# Antibody substitutions against a Burkholderia PAAR domain protein

The target was a PAAR domain-containing protein from Burkholderia.

Target sequence: MTRSLIVLGNTSTHGGAVQTATTGLMVNGIPVAGHGDILQCPMHGPVALQASGSGMQSNGKAPIRDGDTAACGATLIASRSRVTWAG

Starting antibody Fv, numbered sequentially along each chain: VH: EVQLVQSGAEVKKPGESLKISCKGSGYTFTDYFLGWVRQMPGKGLEWMGVIDPKESKARYSPSFQGQVTISADKSISTAYLQWSSLKASDTAMYYCARLHIRTSRDDSGFYLDVWGKGTTVTVSS VL: QSVLTQPPSASGTPGQRVTISCSGSSSNIRFNDVYWYQQLPGTAPKLFIYRDDERASGVPDRFSGSKSGTSASLAISGLRSEDEADYYCAAFDRSDGELVFGTGTKVTVL

Predicted structure:
């Protein structure tokens, strides 16, 4: 249902970090990533993030939530989230 | 206990090939990525690259792309670092290390949690 | 190419507090976790601090980590002779797509 938002710099089950976050949303001054933003994966290089949520969007992009995946199969992990998004 | 056992010291001449090994034990080898770190004499640590032993897929730091080959044989829980033609500048200590893979919010991070003791490679003419 | 910069050396007498800085950038330290490794002479590095400020198992509580902006710091309080070692910070750099180590700091106990 609702899950924490993924922001710039958040990591994944492959390690690495979210490289781009272009939704225009902010959580405590840190940009929120959306569908098609990039995870820099130490194993697979730059890979696209895949939103699993509803049609609700910001800047034409669905926000990425804790547990969403990157194209390489990595699962995104929100380390500390104060804002959630309904799926 | 989780261990990474590296092959013994090597003394080589320029132009020779070399393959050094890192055997994992005490854990499921294919559940973790494994990285290689170079330390030249008297210098700091340098990231060389990583391998996913499950897929036998390696990714290299740009400084090492084309310089070495990282491989693994998951049937014997062993990773390898290989040179086709050694240079004197390859003289260094080489460590393998296990990359911690995040399994939950509380088990988070991207770090080298288990290190081998290192393999000294000396290349001299 | 990204580099995490550390002072080449630091020293203190037994019982003193020593701090080691680690300077990075917004593509690594600011938004990504910082790790610290201790390397005793002639041995492999060992993880001491992870996630900026958490001690690894078995690490004495006189070791502490902190982070502010694009800089991180390792502090050793109550310095002991066994703390004489090289210390390296590390972080993932999201621009380079790889782990980056600091330049290393040799701690000498006088």
């Amino acid at each position: 249902m609702t899950r924490s938002l993924i922001v710039l710099g958040n990591t994944s089950t492959h390690g690495g970090a979210v490289q781009t976050a272009t939704t225009g949303l902010m959580v405590n001054g840190i940009p929120v990533a959306g569908h098609g933003d990039i995870l820099q994966c130490p194993m697979h290089g730059p890979v696209a993030l895949q939103a699993s949520g509803s049609g609700m969007q910001s800047n034409g992009k669905a926000p990425i939530r804790d547990g969403d995946t990157a194209a390489c199969g990595a699962t995104l992990i929100a380390s500390r989230s104060r804002v959630t998004w309904a799926g | 206990e989780v261990q990474l056992v590296q092959s013994g010291a090597e003394v080589k001449k320029p132009g020779e090939s070399l393959k050094i090994s890192c055997k994992g034990s005490g854990y499921t080898f294919t559940d973790y990525f494994l990285g290689w770190v170079r330390q030249m004499p008297g210098k700091g640590l340098e990231w060389m690259g990583v391998i996913d032993p499950k897929e036998s897929k390696a990714r290299y730091s740009p400084s090492f792309q084309g310089q070495v080959t990282i491989s693994a044989d998951k049937s014997i829980s062993t990773a390898y670092l290989q040179w086709s033609s050694l240079k004197a500048s390859d003289t260094a200590m080489y460590y393998c290390a296990r990359l911690h893979i995040r399994t939950s919010r509380d088990d988070s991070g991207f770090y080298l949690d288990v290190w081998g003791k290192g393999t000294t490679v000396t290349v001299s003419s | 190419q990204s580099v995490l910069t550390q002072p080449p050396s630091a020293s203190g007498t037994p019982g003193q507090r020593v701090t080691i800085s680690c300077s990075g950038s917004s593509s690594n330290i600011r938004f990504n976790d910082v790790y610290w490794y201790q390397q005793l002479p002639g041995t492999a590095p060992k993880l001491f601090i992870y996630r900026d400020d958490e001690r690894a198992s078995g690490v004495p509580d006189r070791f502490s980590g902190s982070k502010s902006g694009t800089s991180a710091s390792l502090a050793i309080s109550g310095l002991r002779s066994e703390d004489e070692a090289d210390y390296y910070c590390a972080a993932f750099d999201r621009s380079d797509g790889e782990l980056v180590f600091g330049t290393g700091t040799k701690v000498t106990v006088l």

All structures here were modeled, so every effect on binding is a prediction rather than a measurement.

## Mutant 1: heavy D52Y, heavy E55K, light A56P

The binder bearing heavy D52Y, heavy E55K and light A56P was predicted to engage the target far less tightly than the reference (the best design so far, here the starting Fv). Heavy D52 in CDR-H2 had rested against target M43, while the other two residues made no lasting contact. The mutant could not be placed reliably, so its contacts were unknown. A bulky tyrosine may have crowded M43, but the charge reversal or the proline could also have been responsible.

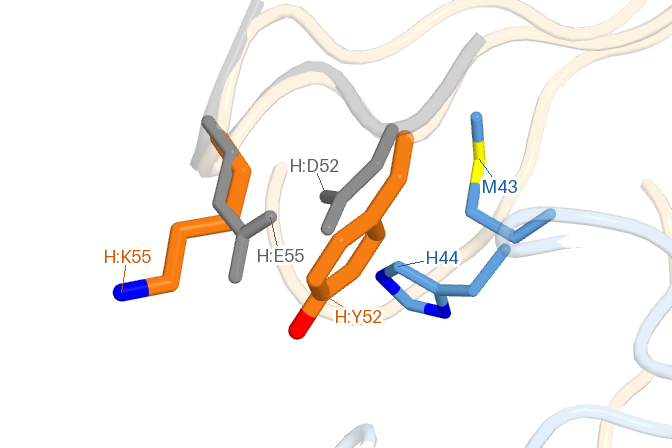
Heavy D52Y and E55K near target M43 and H44, with the mutant laid onto the earlier pose, old side chains in gray, new ones in orange and target residues in blue. Only one of the repeated predictions is pictured each time, with dashes for its possible hydrogen bonds; the text goes by what most predictions agree on, which may be fewer bonds.

## Mutant 2: light R94F, light S95N

In silico, the affinity of the light R94F/S95N variant improved greatly over the reference. In CDR-L3, R94 had lain against target L8, A17 and Q19, with a backbone hydrogen bond to Q19. F94 kept all of that and added contact with target G9 and a backbone hydrogen bond to Q40. Light S95 had only grazed target Q19 and Q40, whereas N95 hydrogen-bonded to Q19.

A phenyl ring plausibly suited the nonpolar L8/A17 patch better than a charged arginine, and asparagine offered a longer polar reach. Their separate shares were unknown, and both were carried into the new reference.

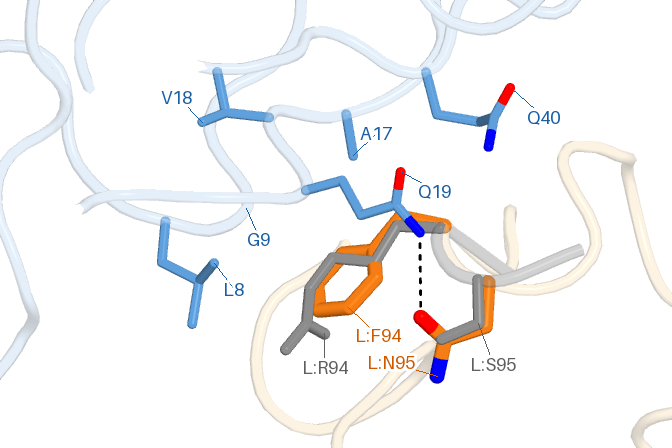
Light R94F and S95N beside target L8, G9, A17, Q19 and Q40.

## Mutant 3: heavy R105Y, light F94T, light G97F

As a variant of the reference, heavy R105Y with light F94T and G97F was a much weaker predicted binder. No dependable complex emerged. The substitutions removed the heavy R105 salt bridge to target D66, took away the ring covering target L8 and A17, and put a large side chain where light G97 had skimmed target Q40 and P42. Any of these might have contributed.

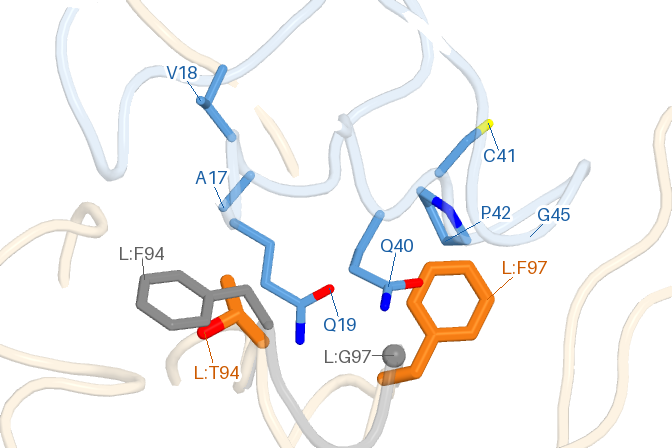
Light F94T and G97F with target A17, Q19, Q40 and P42.

## Mutant 4: heavy R59K, light F94L

It seemed from the modeling that heavy R59K with light F94L left affinity far lower. R59 in CDR-H2 had hydrogen-bonded to the backbone of target C41 and P42. Lysine touched P42 and M43 but made neither bond, perhaps because it lacks arginine's broad array of donors. Light L94 kept the backbone bonds but no longer reached target L8 or G9, and the light N95 bond to target Q19 disappeared. Both chains had given up contacts.

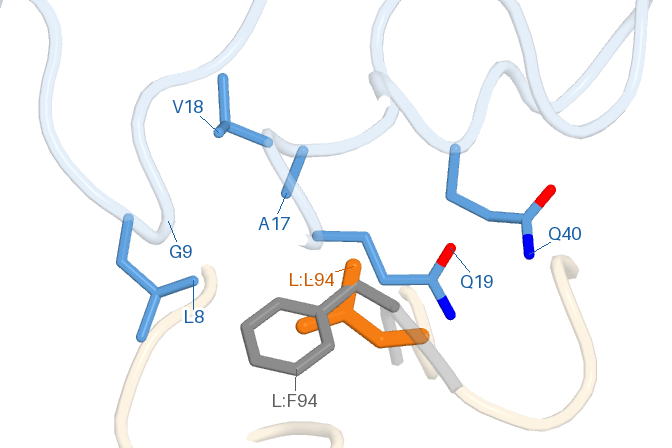
Light F94L facing target L8, G9, A17, Q19 and Q40.

## Mutant 5: heavy I101V, heavy R105Q

In terms of predicted binding, heavy I101V with R105Q made the binder superior to the reference. Both sit in CDR-H3. V101 touched target T13 and H14 just as isoleucine had. Q105 gave up the salt bridge to target D66 and settled against A78, and heavy R59 lost its bond to target C41.

The contacts did not explain the gain, though an exposed salt bridge often contributes little once the cost of shedding water is paid. This mutant became the reference.

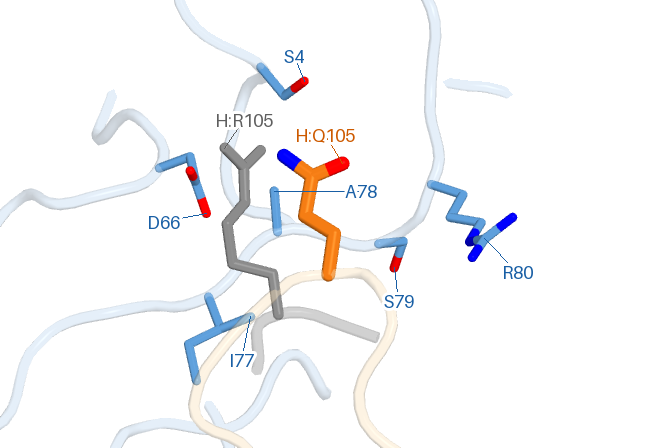
Heavy R105Q near target D66, A78 and R80, with the old binder laid onto the new pose.

## Mutant 6: heavy D106G, light F31L

Heavy D106G with light F31L weakened predicted binding. Heavy D106 had been in marginal contact with target R80, and glycine made no steady contact. In CDR-L1, L31 still met target L8 and I30 and added a backbone hydrogen bond to R82, but light F94 lost its backbone bond to target Q40. Leucine may have covered the hydrophobic patch less fully than a ring, or glycine may have loosened CDR-H3.

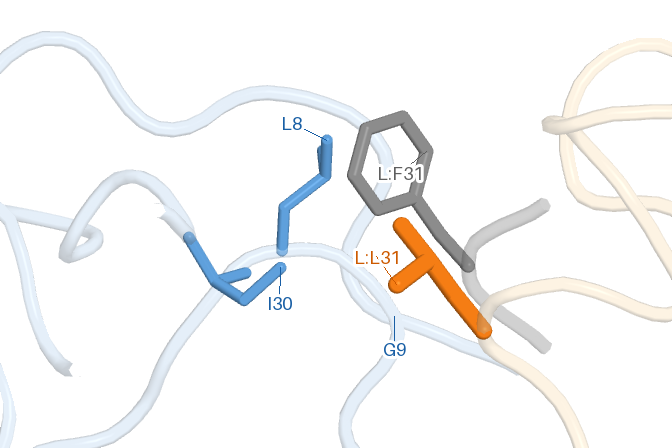
Light F31L next to target L8, G9 and I30.

## Mutant 7: light F94W, light G97F

The binder bearing light F94W and G97F was expected to engage the target much less tightly than the reference. The model found no convincing way to seat it. Both substitutions added bulk to CDR-L3, one over target L8, A17 and Q19 and the other beside Q40 and P42. G97F had now appeared in two poor mutants, suggesting limited room there, although position 94 changed both times too.

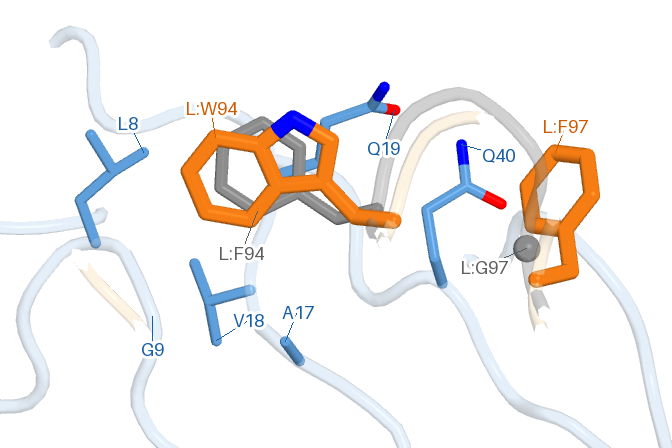
Light F94W and G97F with target L8, A17, Q19 and Q40.

## Mutant 8: heavy A58P, light F94L

In silico, the affinity of the heavy A58P, light F94L variant declined sharply relative to the reference. Heavy position 58 only brushed target M43 before and after, though proline could have strained CDR-H2. Light L94 again lost target L8, and the light N95 bond to target Q19 again vanished. Seeing the same losses with two different partners pointed to leucine being too small to span this patch.

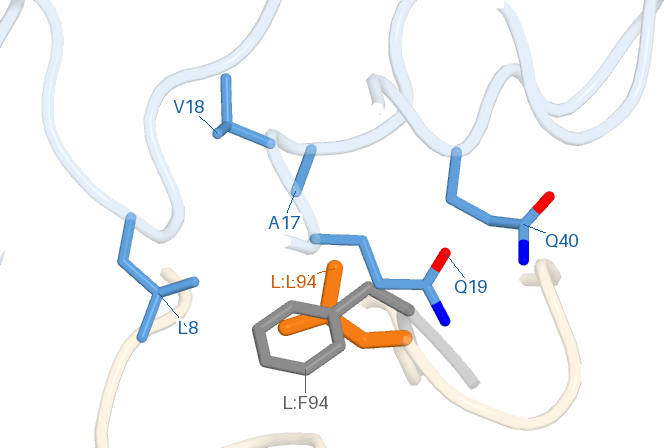
Light F94L with target L8, A17, Q19 and Q40.

## Mutant 9: heavy Q105D, heavy F110H

As a variant of the reference, heavy Q105D with F110H was predicted to be about as effective a binder. Position 105 shifted from target A78 to S79. In CDR-H3, F110 had lain over target G15, G16 and P42; histidine stayed on G15 and P42 and hydrogen-bonded to the G16 backbone. Heavy R59 regained its bond to target C41, and light D33 and D52 formed salt bridges with target R80.

These extra polar contacts brought no net gain, possibly because desolvation offset them. Neither substitution was kept.

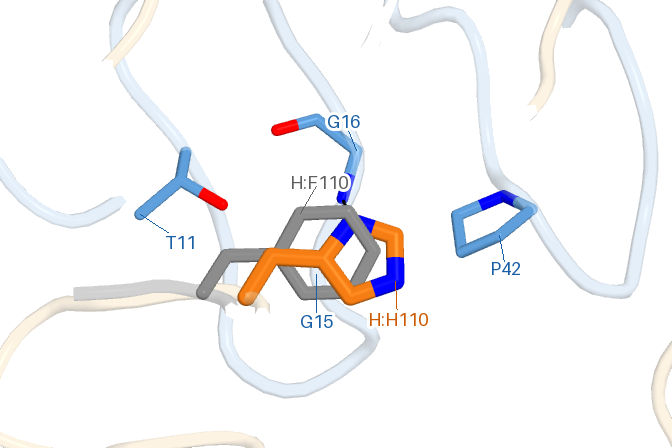
Heavy F110H beside target G15, G16 and P42.

## Mutant 10: heavy Q105R, light F31Y, light N32L

It appeared that heavy Q105R with light F31Y and N32L left computed affinity lower. R105 restored the salt bridge to target D66, light Y31 stayed against target L8 and I30, and light L32 pressed on target G9 and A17, which asparagine had hardly reached. Heavy T103 also picked up target T13. The added contacts did not account for the decline, but the result agreed with mutant 5, where the design without the salt bridge also fared better.

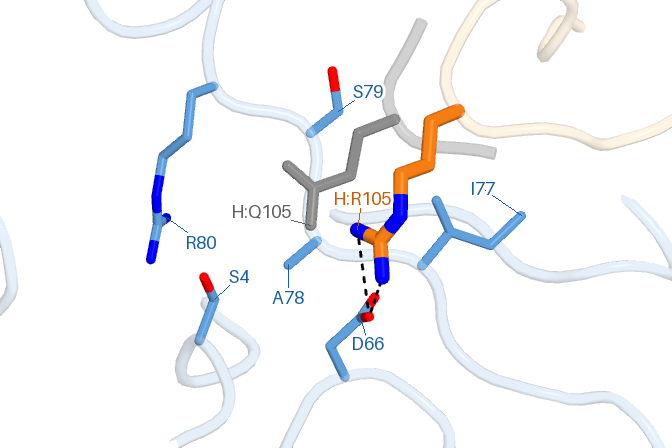
Heavy Q105R near target D66, A78 and R80.

## Mutant 11: heavy T103V, heavy Q105W, light F31I

In terms of modeled binding, heavy T103V and Q105W with light F31I made the binder far inferior to the reference. Its position on the target was uncertain. Heavy T103 had just reached target I77, and heavy Q105 had sat on A78. Tryptophan may have been too large there, or the branched isoleucine may have fitted target L8 and I30 poorly.

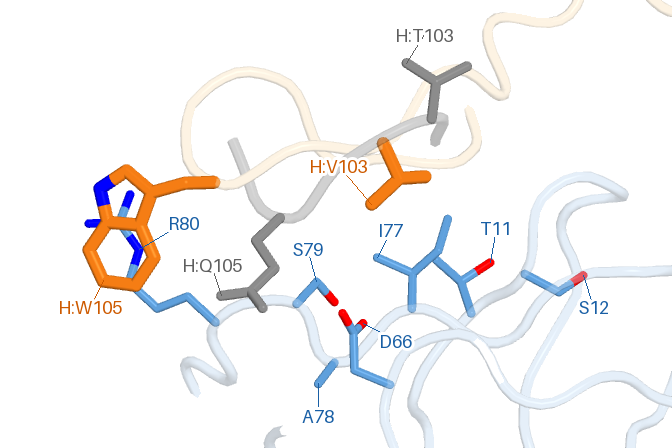
Heavy Q105W and T103V near target D66, I77 and A78.

## Mutant 12: light F31T, light N32H, light F92M

Light F31T, N32H and F92M together greatly weakened predicted binding, and no trustworthy arrangement resulted. Two aromatic rings went at once: light F31 from target L8 and I30, and F92 in CDR-L3 from target G16, A17, Q40 and P42. Small, polar threonine and flexible methionine probably replaced those flat surfaces poorly. The effect of histidine near target G9 and A17 could not be separated out.

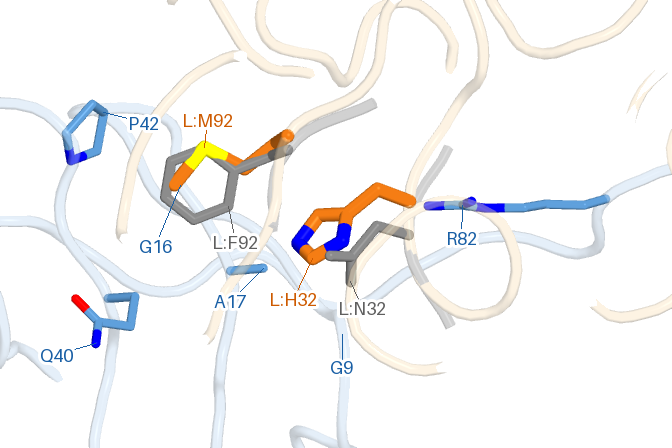
Light F92M and N32H with target G9, G16, A17, Q40 and P42.

## Mutant 13: light N32I, light G97L

The binder bearing light N32I and G97L was predicted to engage the target far less tightly than the reference. I32 touched target A17, and L97 lodged against target Q40 and G45. Light F94 gained contact with Q40 and light D52 paired with target R80, but heavy R59 lost its bond to the target P42 backbone. Filling the space at light 97 may have disturbed the grip on that target loop, which would also fit both G97F mutants.

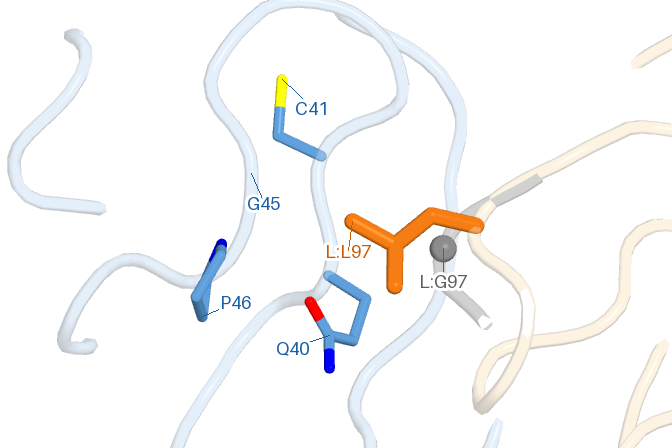
Light G97L beside target Q40, C41, G45 and P46.

## Mutant 14: heavy F110Y, light F31Y, light L99I

In silico, the affinity of the heavy F110Y, light F31Y/L99I variant improved over the reference. Heavy Y110 remained on target G15 and P42 but left G16, light Y31 kept target L8 and I30, and light 99 had no steady target contact with either side chain. Heavy R59 recovered its bond to target C41.

The tyrosines preserved the flat rings, and small shifts in packing may have helped, but no single cause stood out. Light F31Y had also been in mutant 10, so it did not guarantee a gain. All three substitutions entered the reference.

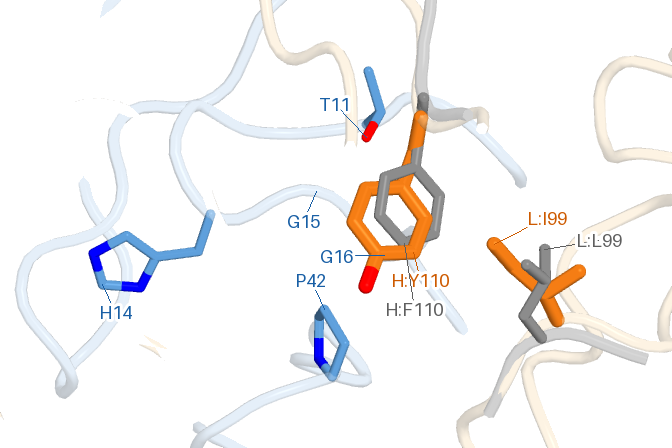
Heavy F110Y and light L99I with target H14, G15, G16 and P42.

## Mutant 15: light Y31V, light R51D, light F94D

As a variant of the reference, light Y31V with R51D and F94D was a far weaker predicted binder, with no credible bound structure. R51D in CDR-L2 removed a positive charge near target R80, which should be favorable in principle. Any benefit was presumably swamped by losing both rings around target L8 and placing a carboxylate on that nonpolar patch.

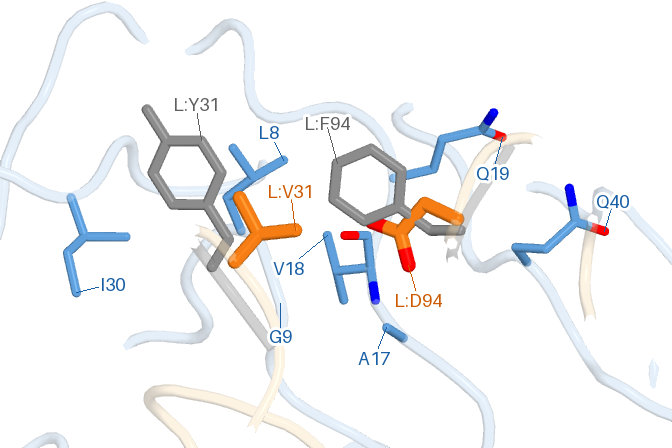
Light F94D and Y31V near target L8, A17, Q19 and I30, with the mutant laid onto the earlier pose.

## Mutant 16: heavy R102Y, light F94Y

It seemed that heavy R102Y with light F94Y left predicted affinity lower. In CDR-H3, Y102 lay against target T13 and I77, whereas arginine had only grazed I77. Light Y94 reproduced phenylalanine's contacts and backbone bonds. The contacts offered no explanation, although partly burying an unpaired hydroxyl at either site could carry a cost.

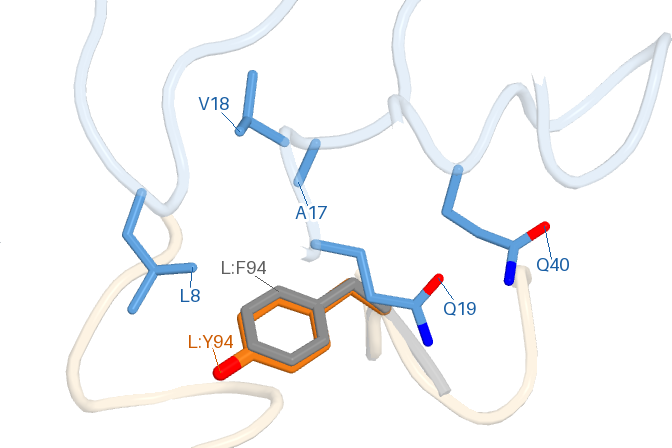
Light F94Y with target L8, A17, Q19 and Q40.

## What this target wants from a binder

Mutant 14 was the best design overall, with a confidently modeled interface and far better predicted binding than the start. It carried heavy I101V, R105Q and F110Y, and light F31Y, R94F, S95N and L99I.

Final sequence: VH: EVQLVQSGAEVKKPGESLKISCKGSGYTFTDYFLGWVRQMPGKGLEWMGVIDPKESKARYSPSFQGQVTISADKSISTAYLQWSSLKASDTAMYYCARLHVRTSQDDSGYYLDVWGKGTTVTVSS VL: QSVLTQPPSASGTPGQRVTISCSGSSSNIRYNDVYWYQQLPGTAPKLFIYRDDERASGVPDRFSGSKSGTSASLAISGLRSEDEADYYCAAFDFNDGEIVFGTGTKVTVL

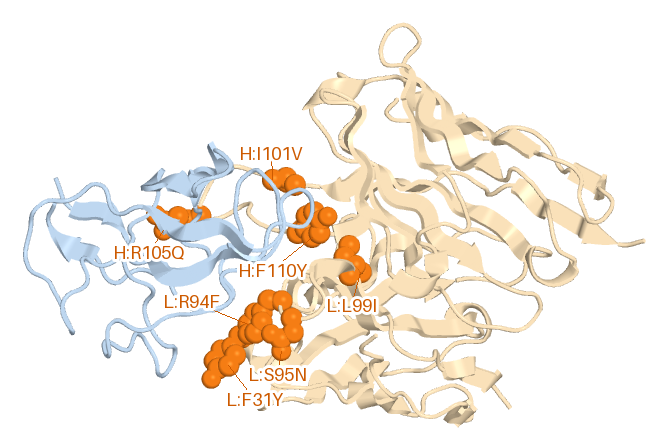
The whole final complex, with the target in pale blue, the binder in pale orange and side chains that differ from the start as orange spheres.

The predictions favored flat rings over the target's nonpolar and glycine-rich loops: phenylalanine at light 94 on L8, A17 and Q19, tyrosine or phenylalanine at light 31 on L8 and I30, and phenylalanine at light 92 on G16, A17, Q40 and P42. Heavy 110, over target G15 and P42, was tyrosine in the best design, though phenylalanine and histidine also appeared workable.

The favored polar partners were light N95 for target Q19 and heavy R59 for the target C41/P42 backbone. Heavy F33, V50, D52 and K57 surrounded target M43, and heavy V101 covered target T13 and H14. At heavy 105, the predictions leaned toward a modest polar side chain such as glutamine, with no need for a salt bridge to target D66.

They argued against replacing light F94, stripping the ring from light 31, enlarging light G97, making light 32 hydrophobic or putting large aromatics at heavy 105. Since substitutions always came in groups, these are trends, best supported where they recurred, as at light 94 and 97. Extra contacts alone were a poor guide to predicted affinity.